# Designing a minibinder against DedD

The site considered here on the bacterial cell division protein DedD mixes hydrophobic helical surface with glycine-rich loops and scattered charges. An 83-residue minibinder has to cover nonpolar side chains without stranding the polar groups around them. Nothing here is measured in the lab: structures and outcomes alike come from computation.

Target sequence: MDNRPDWDTYYLGIAAAVAKRGECSRRQVGAVIVKDHTIIATGYNGAPPGQPSCLEGACPRARSGAEPGKGYAESGCTAVHAETNAIIRAGRDRCLGATLYCTEQPCELCTSLVAAAGIAHVVVRRA

Starting binder: GPSFFNVAAEPAFRDIMFDPELMRLLHGYSAVSEHSEDPEEAREAAQRIVRFFERNGLTSLPIAQKMMRVLAREVEEHRRAHQ

Backbone model:
Amino acid sequence: MDNRPDWDTYYLGIAAAVAKRGECSRRQVGAVIVKDHTIIATGYNGAPPGQPSCLEGACPRARSGAEPGKGYAESGCTAVHAETNAIIRAGRDRCLGATLYCTEQPCELCTSLVAAAGIAHVVVRRA
Amino acid sequence: GPSFFNVAAEPAFRDIMFDPELMRLLHGYSAVSEHSEDPEEAREAAQRIVRFFERNGLTSLPIAQKMMRVLAREVEEHRRAHQ
Repeated sequence: MDNRPDWDTYYLGIAAAVAKRGECSRRQVGAVIVKDHTIIATGYNGAPPGQPSCLEGACPRARSGAEPGKGYAESGCTAVHAETNAIIRAGRDRCLGATLYCTEQPCELCTSLVAAAGIAHVVVRRA
Repeated sequence: GPSFFNVAAEPAFRDIMFDPELMRLLHGYSAVSEHSEDPEEAREAAQRIVRFFERNGLTSLPIAQKMMRVLAREVEEHRRAHQ
């Protein structure tokens, strides 16, 4: 009997490891994009690739000393959902037909983006 | 192949979804929706996305219409949660 996890369990386990880098102390989310049993990209919640992260992964409060009087939305956290960061890293062409593994259910807006990127399947961890 | 005829494969929207301004607007909305207690911030963040779609001639695309409906519902839910 094969004792290895099935592919979904395997890639969700990788997404869970990715989640450990999440930049929000209250919520750590990980995502992995897979195509033909190959990991195309990973992502965790935090600043977009190539952008400065929120200070130490904390909510905007950690950086608020520089922007005390600003509205939250206009100077707020640039943190991005894990699935969106993974899609950005993969790029538009590599997402077509891929499977997204995520440790939490994507929100409805993110689900629309996932579909627009051409991702064919979304697999979410259940506790 | 080209058989992916659905909204997700819409060529005009697929190119624009990676636009840096749209990504920044979506990130701003996501942060406000998750962390702000001010319903007006959520409304304004969503409106910036809607105006991006309007400025770029995207409002007739089914995926943009769906996203705008989701934004409207989430803004209302945020308002109710924080009154």

The starting design has no reliable modelled placement on the target. Each mutant is built on the running best and compared with it, and every change is in the binder.

## The target's Tyr72 loop and flanking helices

The complex with the mutant bearing Phe5Tyr, Ala31Asp and Ile63Thr is predicted to be tighter than with the starting design. A defined binding mode appears, with Asp31 in helix 3 lying against target Tyr72 and Cys77 and hydrogen bonding to the Cys77 backbone. Tyr5 has no consistent partner, and Thr63 only grazes target Ala116. Asp31 offers a polar anchor that alanine cannot, though its share of the gain is not isolated. All three changes carry forward.

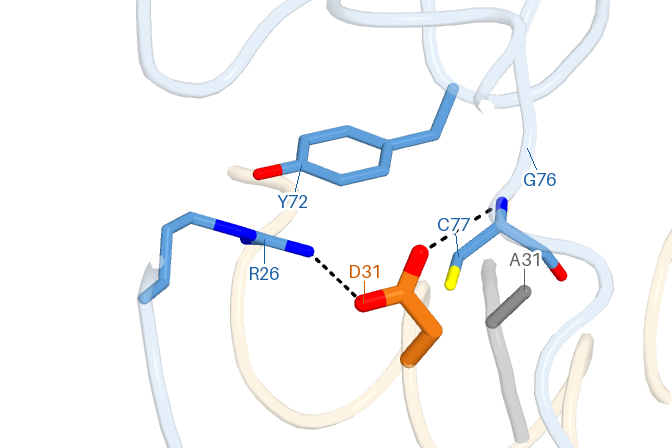
Ala31Asp, with the old side chain in gray, the new one in orange, and target Arg26, Tyr72, Gly76 and Cys77 in blue. Each close-up shows one of several predicted models, with close polar atoms joined by dashes; the text counts only contacts that most of the models share.

Arg14Lys, Phe18Gly and Glu41Gly are evaluated together, and the computed call is strongly unfavorable. The model can no longer place the binder. Arg14 was a peripheral contact, but Phe18, in a loop, covered target Ile87, Ile88, Gly91 and Arg92, while Glu41 in helix 4 hydrogen bonded to the target's Tyr72 backbone. The glycines strip side chains from both patches, a plausible cause.

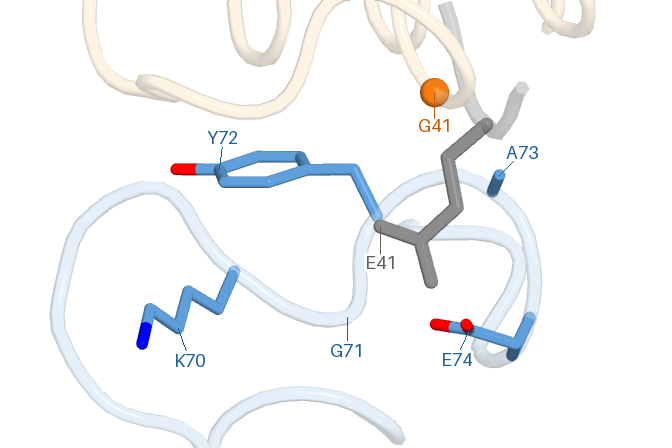
Glu41Gly beside target Lys70 through Glu74.

The Thr63Ile, Met67Leu mutant's affinity is estimated to be lower than that of the running best, and its placement is uncertain. Both positions lie in helix 5, where Thr63 skimmed target Ala116 and Met67 rested on target Leu109 and Ser112. Branched leucine may fit there less easily than flexible methionine, but the two effects cannot be separated.

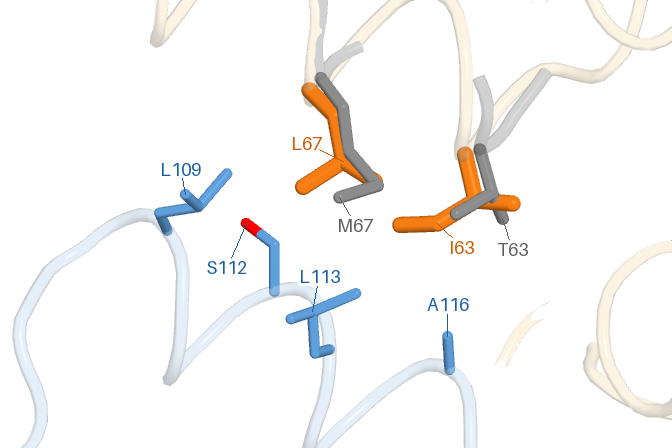
Met67Leu and Thr63Ile near target Leu109, Ser112, Leu113 and Ala116.

With Glu34Leu, Glu41Lys and Glu74Asp in place, predicted binding is weaker, and no dependable complex emerges. Binder Glu74 had no regular partner, but Glu34 in helix 3 formed a salt bridge with target Arg27, which leucine cannot keep. Lysine at 41 also cannot accept hydrogen bonds from backbone NH groups as a carboxylate can.

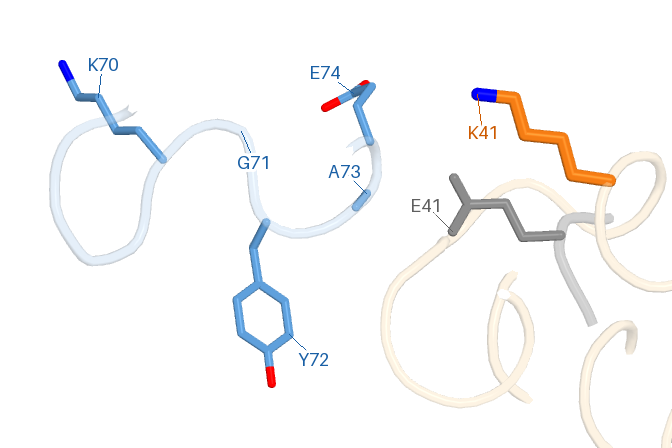
Glu41Lys alongside target Gly71, Tyr72 and Ala73.

## Binder helix 3 and its surroundings

Carrying Met17Leu, Met23Ile and Val32Ile, the binder is expected to attach about as firmly as before. Leu17 keeps target Leu113 and Ala117 but loses Ala116. Ile23 extends from target Ile88 to Val80 and Thr84, and Ile32 reaches target Tyr72, which valine did not steadily do. These hydrophobic swaps seem tolerated, perhaps with gains and losses cancelling, and none is kept.

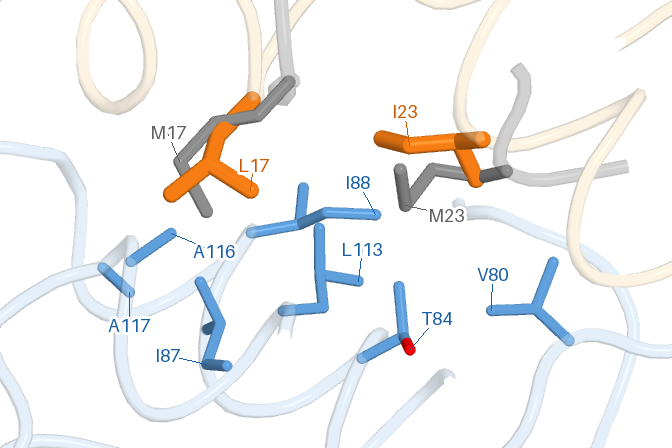
Met17Leu and Met23Ile among target Val80, Thr84, Ile88, Leu113, Ala116 and Ala117.

Leu26Gly, Arg48Gln and Lys66Arg leave a much weaker predicted binder with no settled position. Arg48 and Lys66 had little or no contact with the target, whereas Leu26 sat against target Leu109 and Leu113. Glycine removes that nonpolar cover and may loosen helix 3, making it the likeliest culprit.

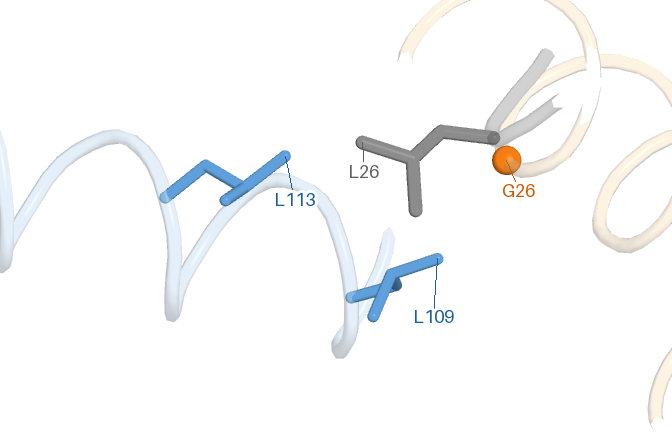
Leu26Gly opposite target Leu109 and Leu113.

The complex bearing Tyr29Trp and Ser36Glu is likely looser than with the running best, and the model cannot resolve it. Tyr29 leaned on target Leu109, and Ser36, in the loop after helix 3, brushed target Tyr72. Both replacements are larger, so crowding is possible.

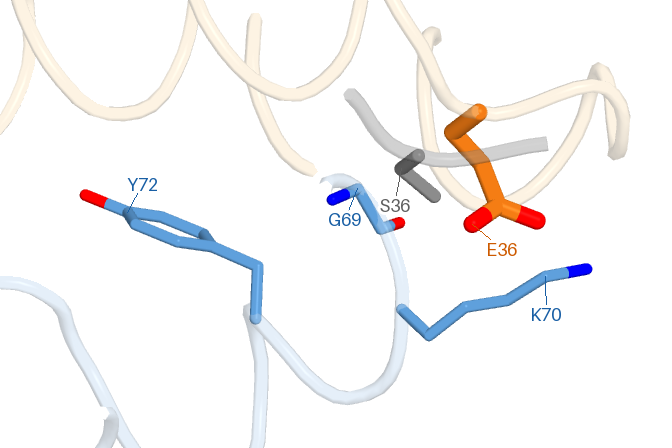
Ser36Glu near target Gly69, Lys70 and Tyr72.

For Arg24Met with Ser30Ala, the computed call is favorable. Arg24 had no stable partner, while Met24 settles against target Pro48, Gln51 and Thr78, where an uncharged, flexible chain plausibly fits better. Ala30 gives up serine's hydrogen bond to target His81 and lightly meets Leu109. The binder also shifts, bringing Tyr5 onto target Leu113 and Ala116 and moving Met17 to target Arg92, so the gain may not be purely local. Both changes join the running best.

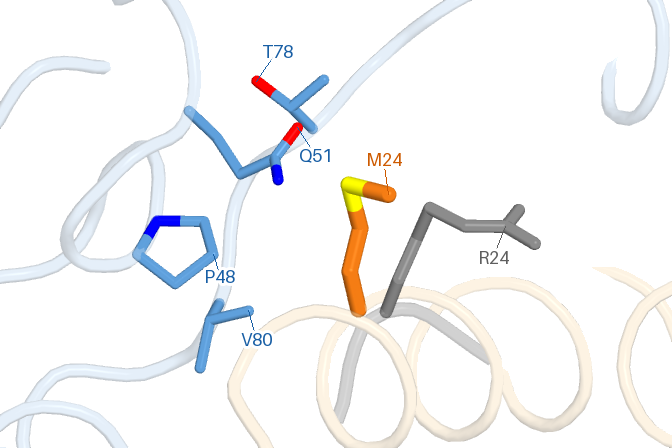
Arg24Met with target Pro48, Gln51, Thr78 and Val80.

The Leu26Trp, Val32Arg mutant's estimated affinity is far lower, with no credible docking. In the shifted complex, Leu26 only skims target Leu109 and Val32 lies against target Tyr72. Tryptophan may be too bulky for helix 3 here, and arginine replaces a compact nonpolar contact with a long, charged chain.

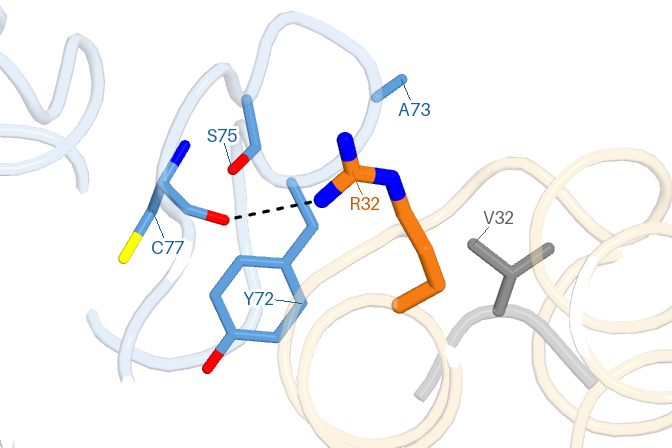
Val32Arg near target Tyr72, Ala73, Ser75 and Cys77.

With His27Val and Glu44Arg in place, binding is predicted to be much weaker, and the binding mode dissolves. His27 nestled among target Val80, His81, Thr84, Leu109 and Cys110, and valine lacks both its reach and its polar ring. Glu44 in helix 4 sat near target Glu74, so arginine might have relieved repulsion, but no net benefit shows.

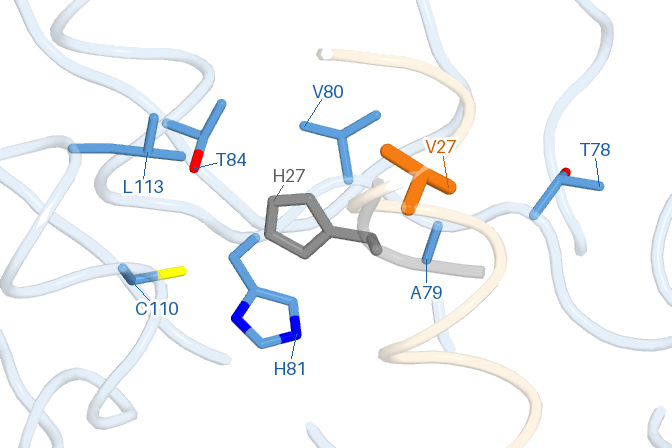
His27Val amid target Val80, His81, Thr84, Cys110 and Leu113.

Carrying Leu26Asp and Asp31Glu, the binder is expected to attach far less firmly, and its orientation becomes unclear. Asp26 would put a charge near target Leu109, while Glu31 lengthens a side chain that lay against target Tyr72. Glycine, tryptophan and aspartate at 26 all accompany large losses, suggesting a need for a medium-sized hydrophobe, though none is tested alone.

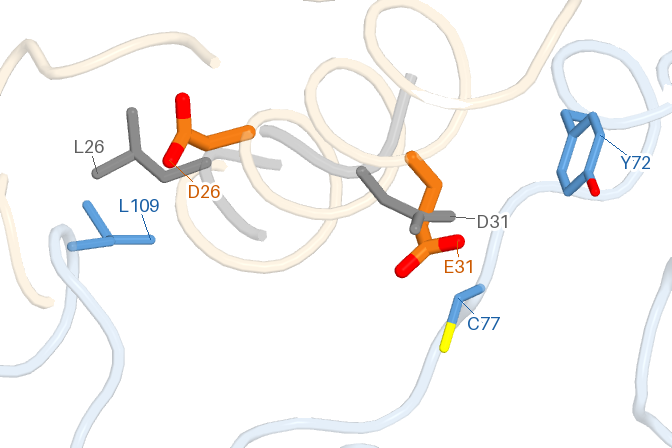
Leu26Asp and Asp31Glu with target Tyr72, Cys77 and Leu109.

Ser3Asn and Ala30Thr leave an equally good binder by prediction. Near the N terminus, Asn3 turns a glancing contact with target Ser112 into a hydrogen bond, and Thr30 grazes target Leu109 as alanine did. An exposed hydrogen bond competes with water and may add little. Neither change is retained.

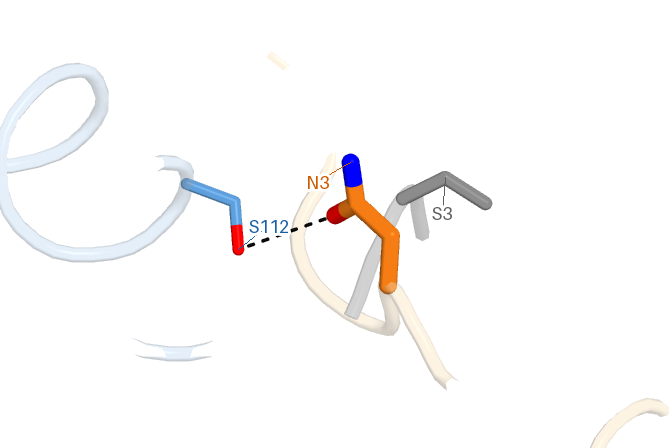
Ser3Asn next to target Ser112.

## The target's Arg92 patch and Gly69 loop

The complex bearing Arg14Asp, Met17Trp and Glu41Phe is likely far looser, and no trustworthy structure results. Arg14 in helix 2 and Met17 both touched target Arg92. Aspartate would remove a like-charge pairing there but also shorten the side chain, while tryptophan adds bulk. Phe41 cannot reproduce glutamate's hydrogen bonds to the backbone of target Gly71 and Tyr72, which may outweigh any charge benefit.

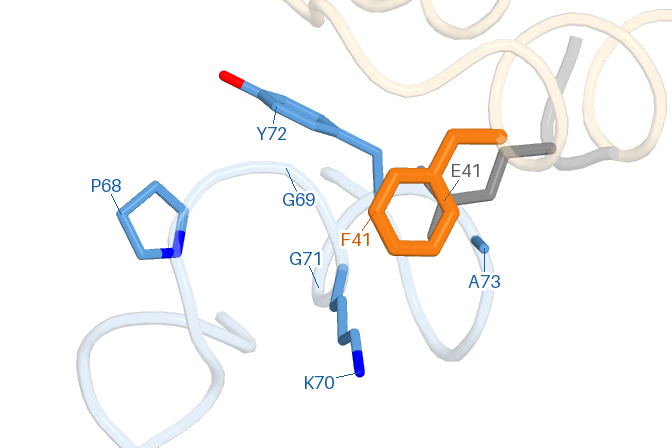
Glu41Phe along target Pro68 through Ala73.

Tyr5Trp and Phe18Ile together draw a strongly unfavorable computed call, with the binder's position undetermined. Tyr5 in helix 1 covered target Leu113 and Ala116, and Phe18 spanned target Ile87, Arg92, Leu113, Ala116 and Ala117. Enlarging one ring and removing the other probably spoils the fit to this shared surface.

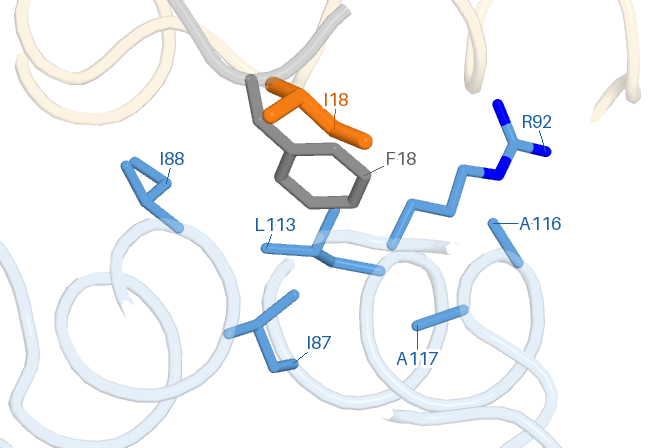
Phe18Ile facing target Ile87, Ile88, Arg92, Leu113, Ala116 and Ala117.

The Glu37Arg, Glu44Arg mutant's affinity is estimated to be far below that of the running best, and it docks unreliably. Glu37, in a loop, hydrogen bonded to target Gly69 backbone to backbone, which arginine could also do, so the contacts do not explain the loss. Glu44Arg has now featured in two large losses, making it suspect despite the nearby target Glu74.

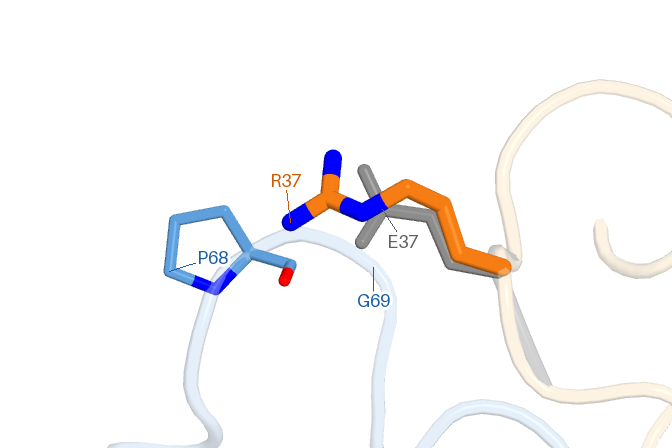
Glu37Arg, laid onto the earlier design's pose, beside target Pro68 and Gly69.

With Phe18Ile, Glu37Val and Asp38Asn in place, predicted binding is weaker. The binder stays docked but shifts. Ile18 keeps target Arg92 and Leu113 while losing Ile87, Ala116 and Ala117, consistent with isoleucine covering less than a ring. Val37 and Asn38 both lose touch with target Gly69. Since Ile18 can support a defined complex here, Trp5 may have contributed to the earlier, larger loss.

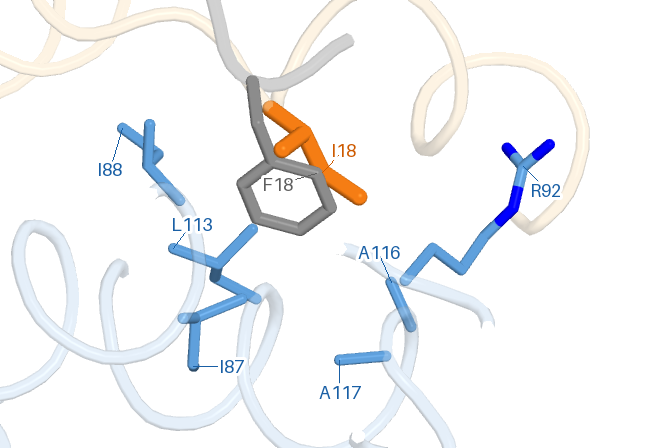
Phe18Ile with target Ile87, Arg92, Leu113, Ala116 and Ala117.

## Target Tyr72 and the Leu113 helix

Carrying Val32Ile and Thr63Ile, the binder is expected to attach much more firmly. Ile32 meets target Tyr72 as valine did, with more nonpolar surface, and position 63 has no lasting target contact before or after. Elsewhere, Phe4 gains target Leu109, and Tyr5 moves from target Leu113 and Ala116 to Glu108 and Leu109. The contacts at the changed positions do not explain so large a gain. Val32Ile appeared earlier in a neutral mutant and Thr63Ile in a weaker one, so context seems to matter. Both carry forward.

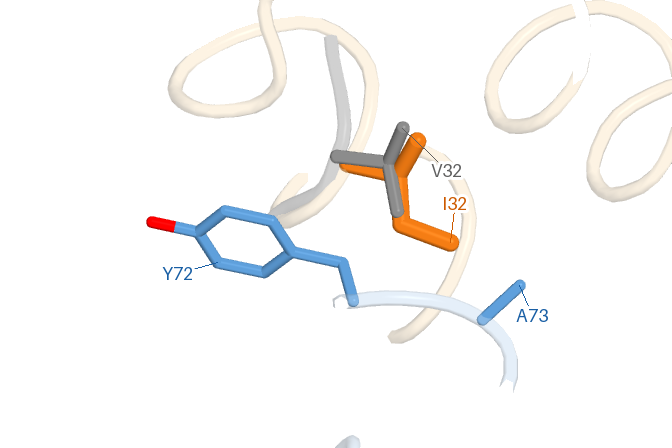
Val32Ile beside target Tyr72 and Ala73.

Glu10Pro and Phe13Tyr leave a much weaker predicted binder. Pro10 loses glutamate's faint contact with target Ala116, and Tyr13 in helix 2 no longer rests on target Leu113. The binder shifts, and Phe4 and Tyr5 leave target Leu109. Proline may distort the approach to helix 2, or the added hydroxyl may suit a nonpolar contact poorly.

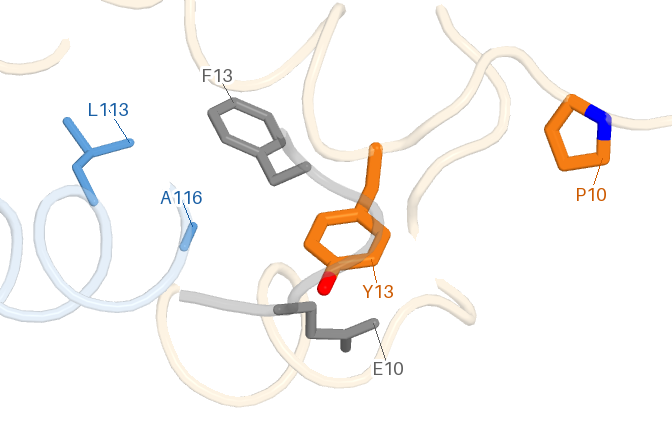
Phe13Tyr and Glu10Pro near target Leu113 and Ala116.

The complex bearing Glu34Leu, Glu41Val and Arg48Lys is likely far looser, and the model finds no convincing arrangement. Leu34 would remove a like-charge pairing with target Glu108, and Arg48 only brushed target Ala73. Valine, however, cannot replace Glu41's hydrogen bonds to the backbone of target Gly71, Tyr72 and Ala73. Every mutant lacking Glu41 is predicted to be weaker, although each carries other changes.

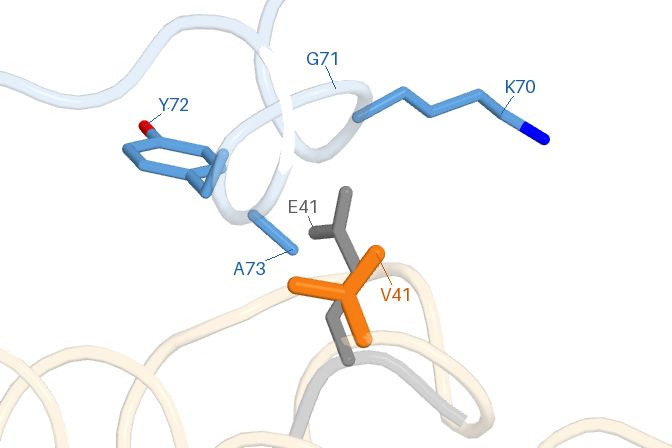
Glu41Val, laid onto the earlier design's pose, beside target Lys70 through Ala73.

## What the target wants

The best design overall is the mutant made with Val32Ile and Thr63Ile. It differs from the start by Phe5Tyr, Arg24Met, Ser30Ala, Ala31Asp and Val32Ile, with position 63 back at isoleucine. Its interface is modelled with confidence, and its predicted binding is far better than the start's.

Final binder: GPSFYNVAAEPAFRDIMFDPELMMLLHGYADISEHSEDPEEAREAAQRIVRFFERNGLTSLPIAQKMMRVLAREVEEHRRAHQ

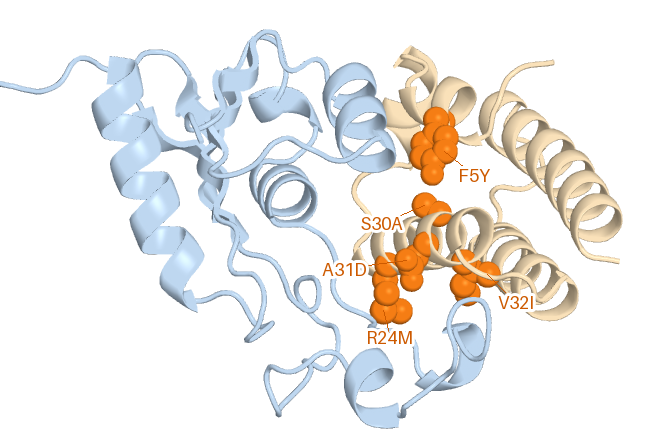
The final complex, with the target in pale blue, the binder in pale orange and side chains that differ from the start as orange spheres.

The predictions favor nonpolar cover for the target's helices: binder Phe4 and Tyr5 on Leu109, Phe13 and Met17 on Leu113, Phe18 across Ile87 and Arg92, and Met23 on Ile88. Along binder helix 3, they favor Met24 against target Pro48 and Thr78, leucine at 26, and His27, which fits among nonpolar groups while hydrogen bonding to target Thr84. The target's Tyr72 loop appears to want both kinds of chemistry, with binder Asp31 and Ile32 against the tyrosine and the Glu41 carboxylate bonding to the backbone.

The predictions tolerate conservative swaps at 3, 17, 23 and 30. They argue against replacing Glu41, shrinking Phe18 or His27, putting glycine, charge or bulk at 26, and reversing a charge just because a like charge lies nearby. Because every mutant combines changes, these preferences for individual positions remain inferences.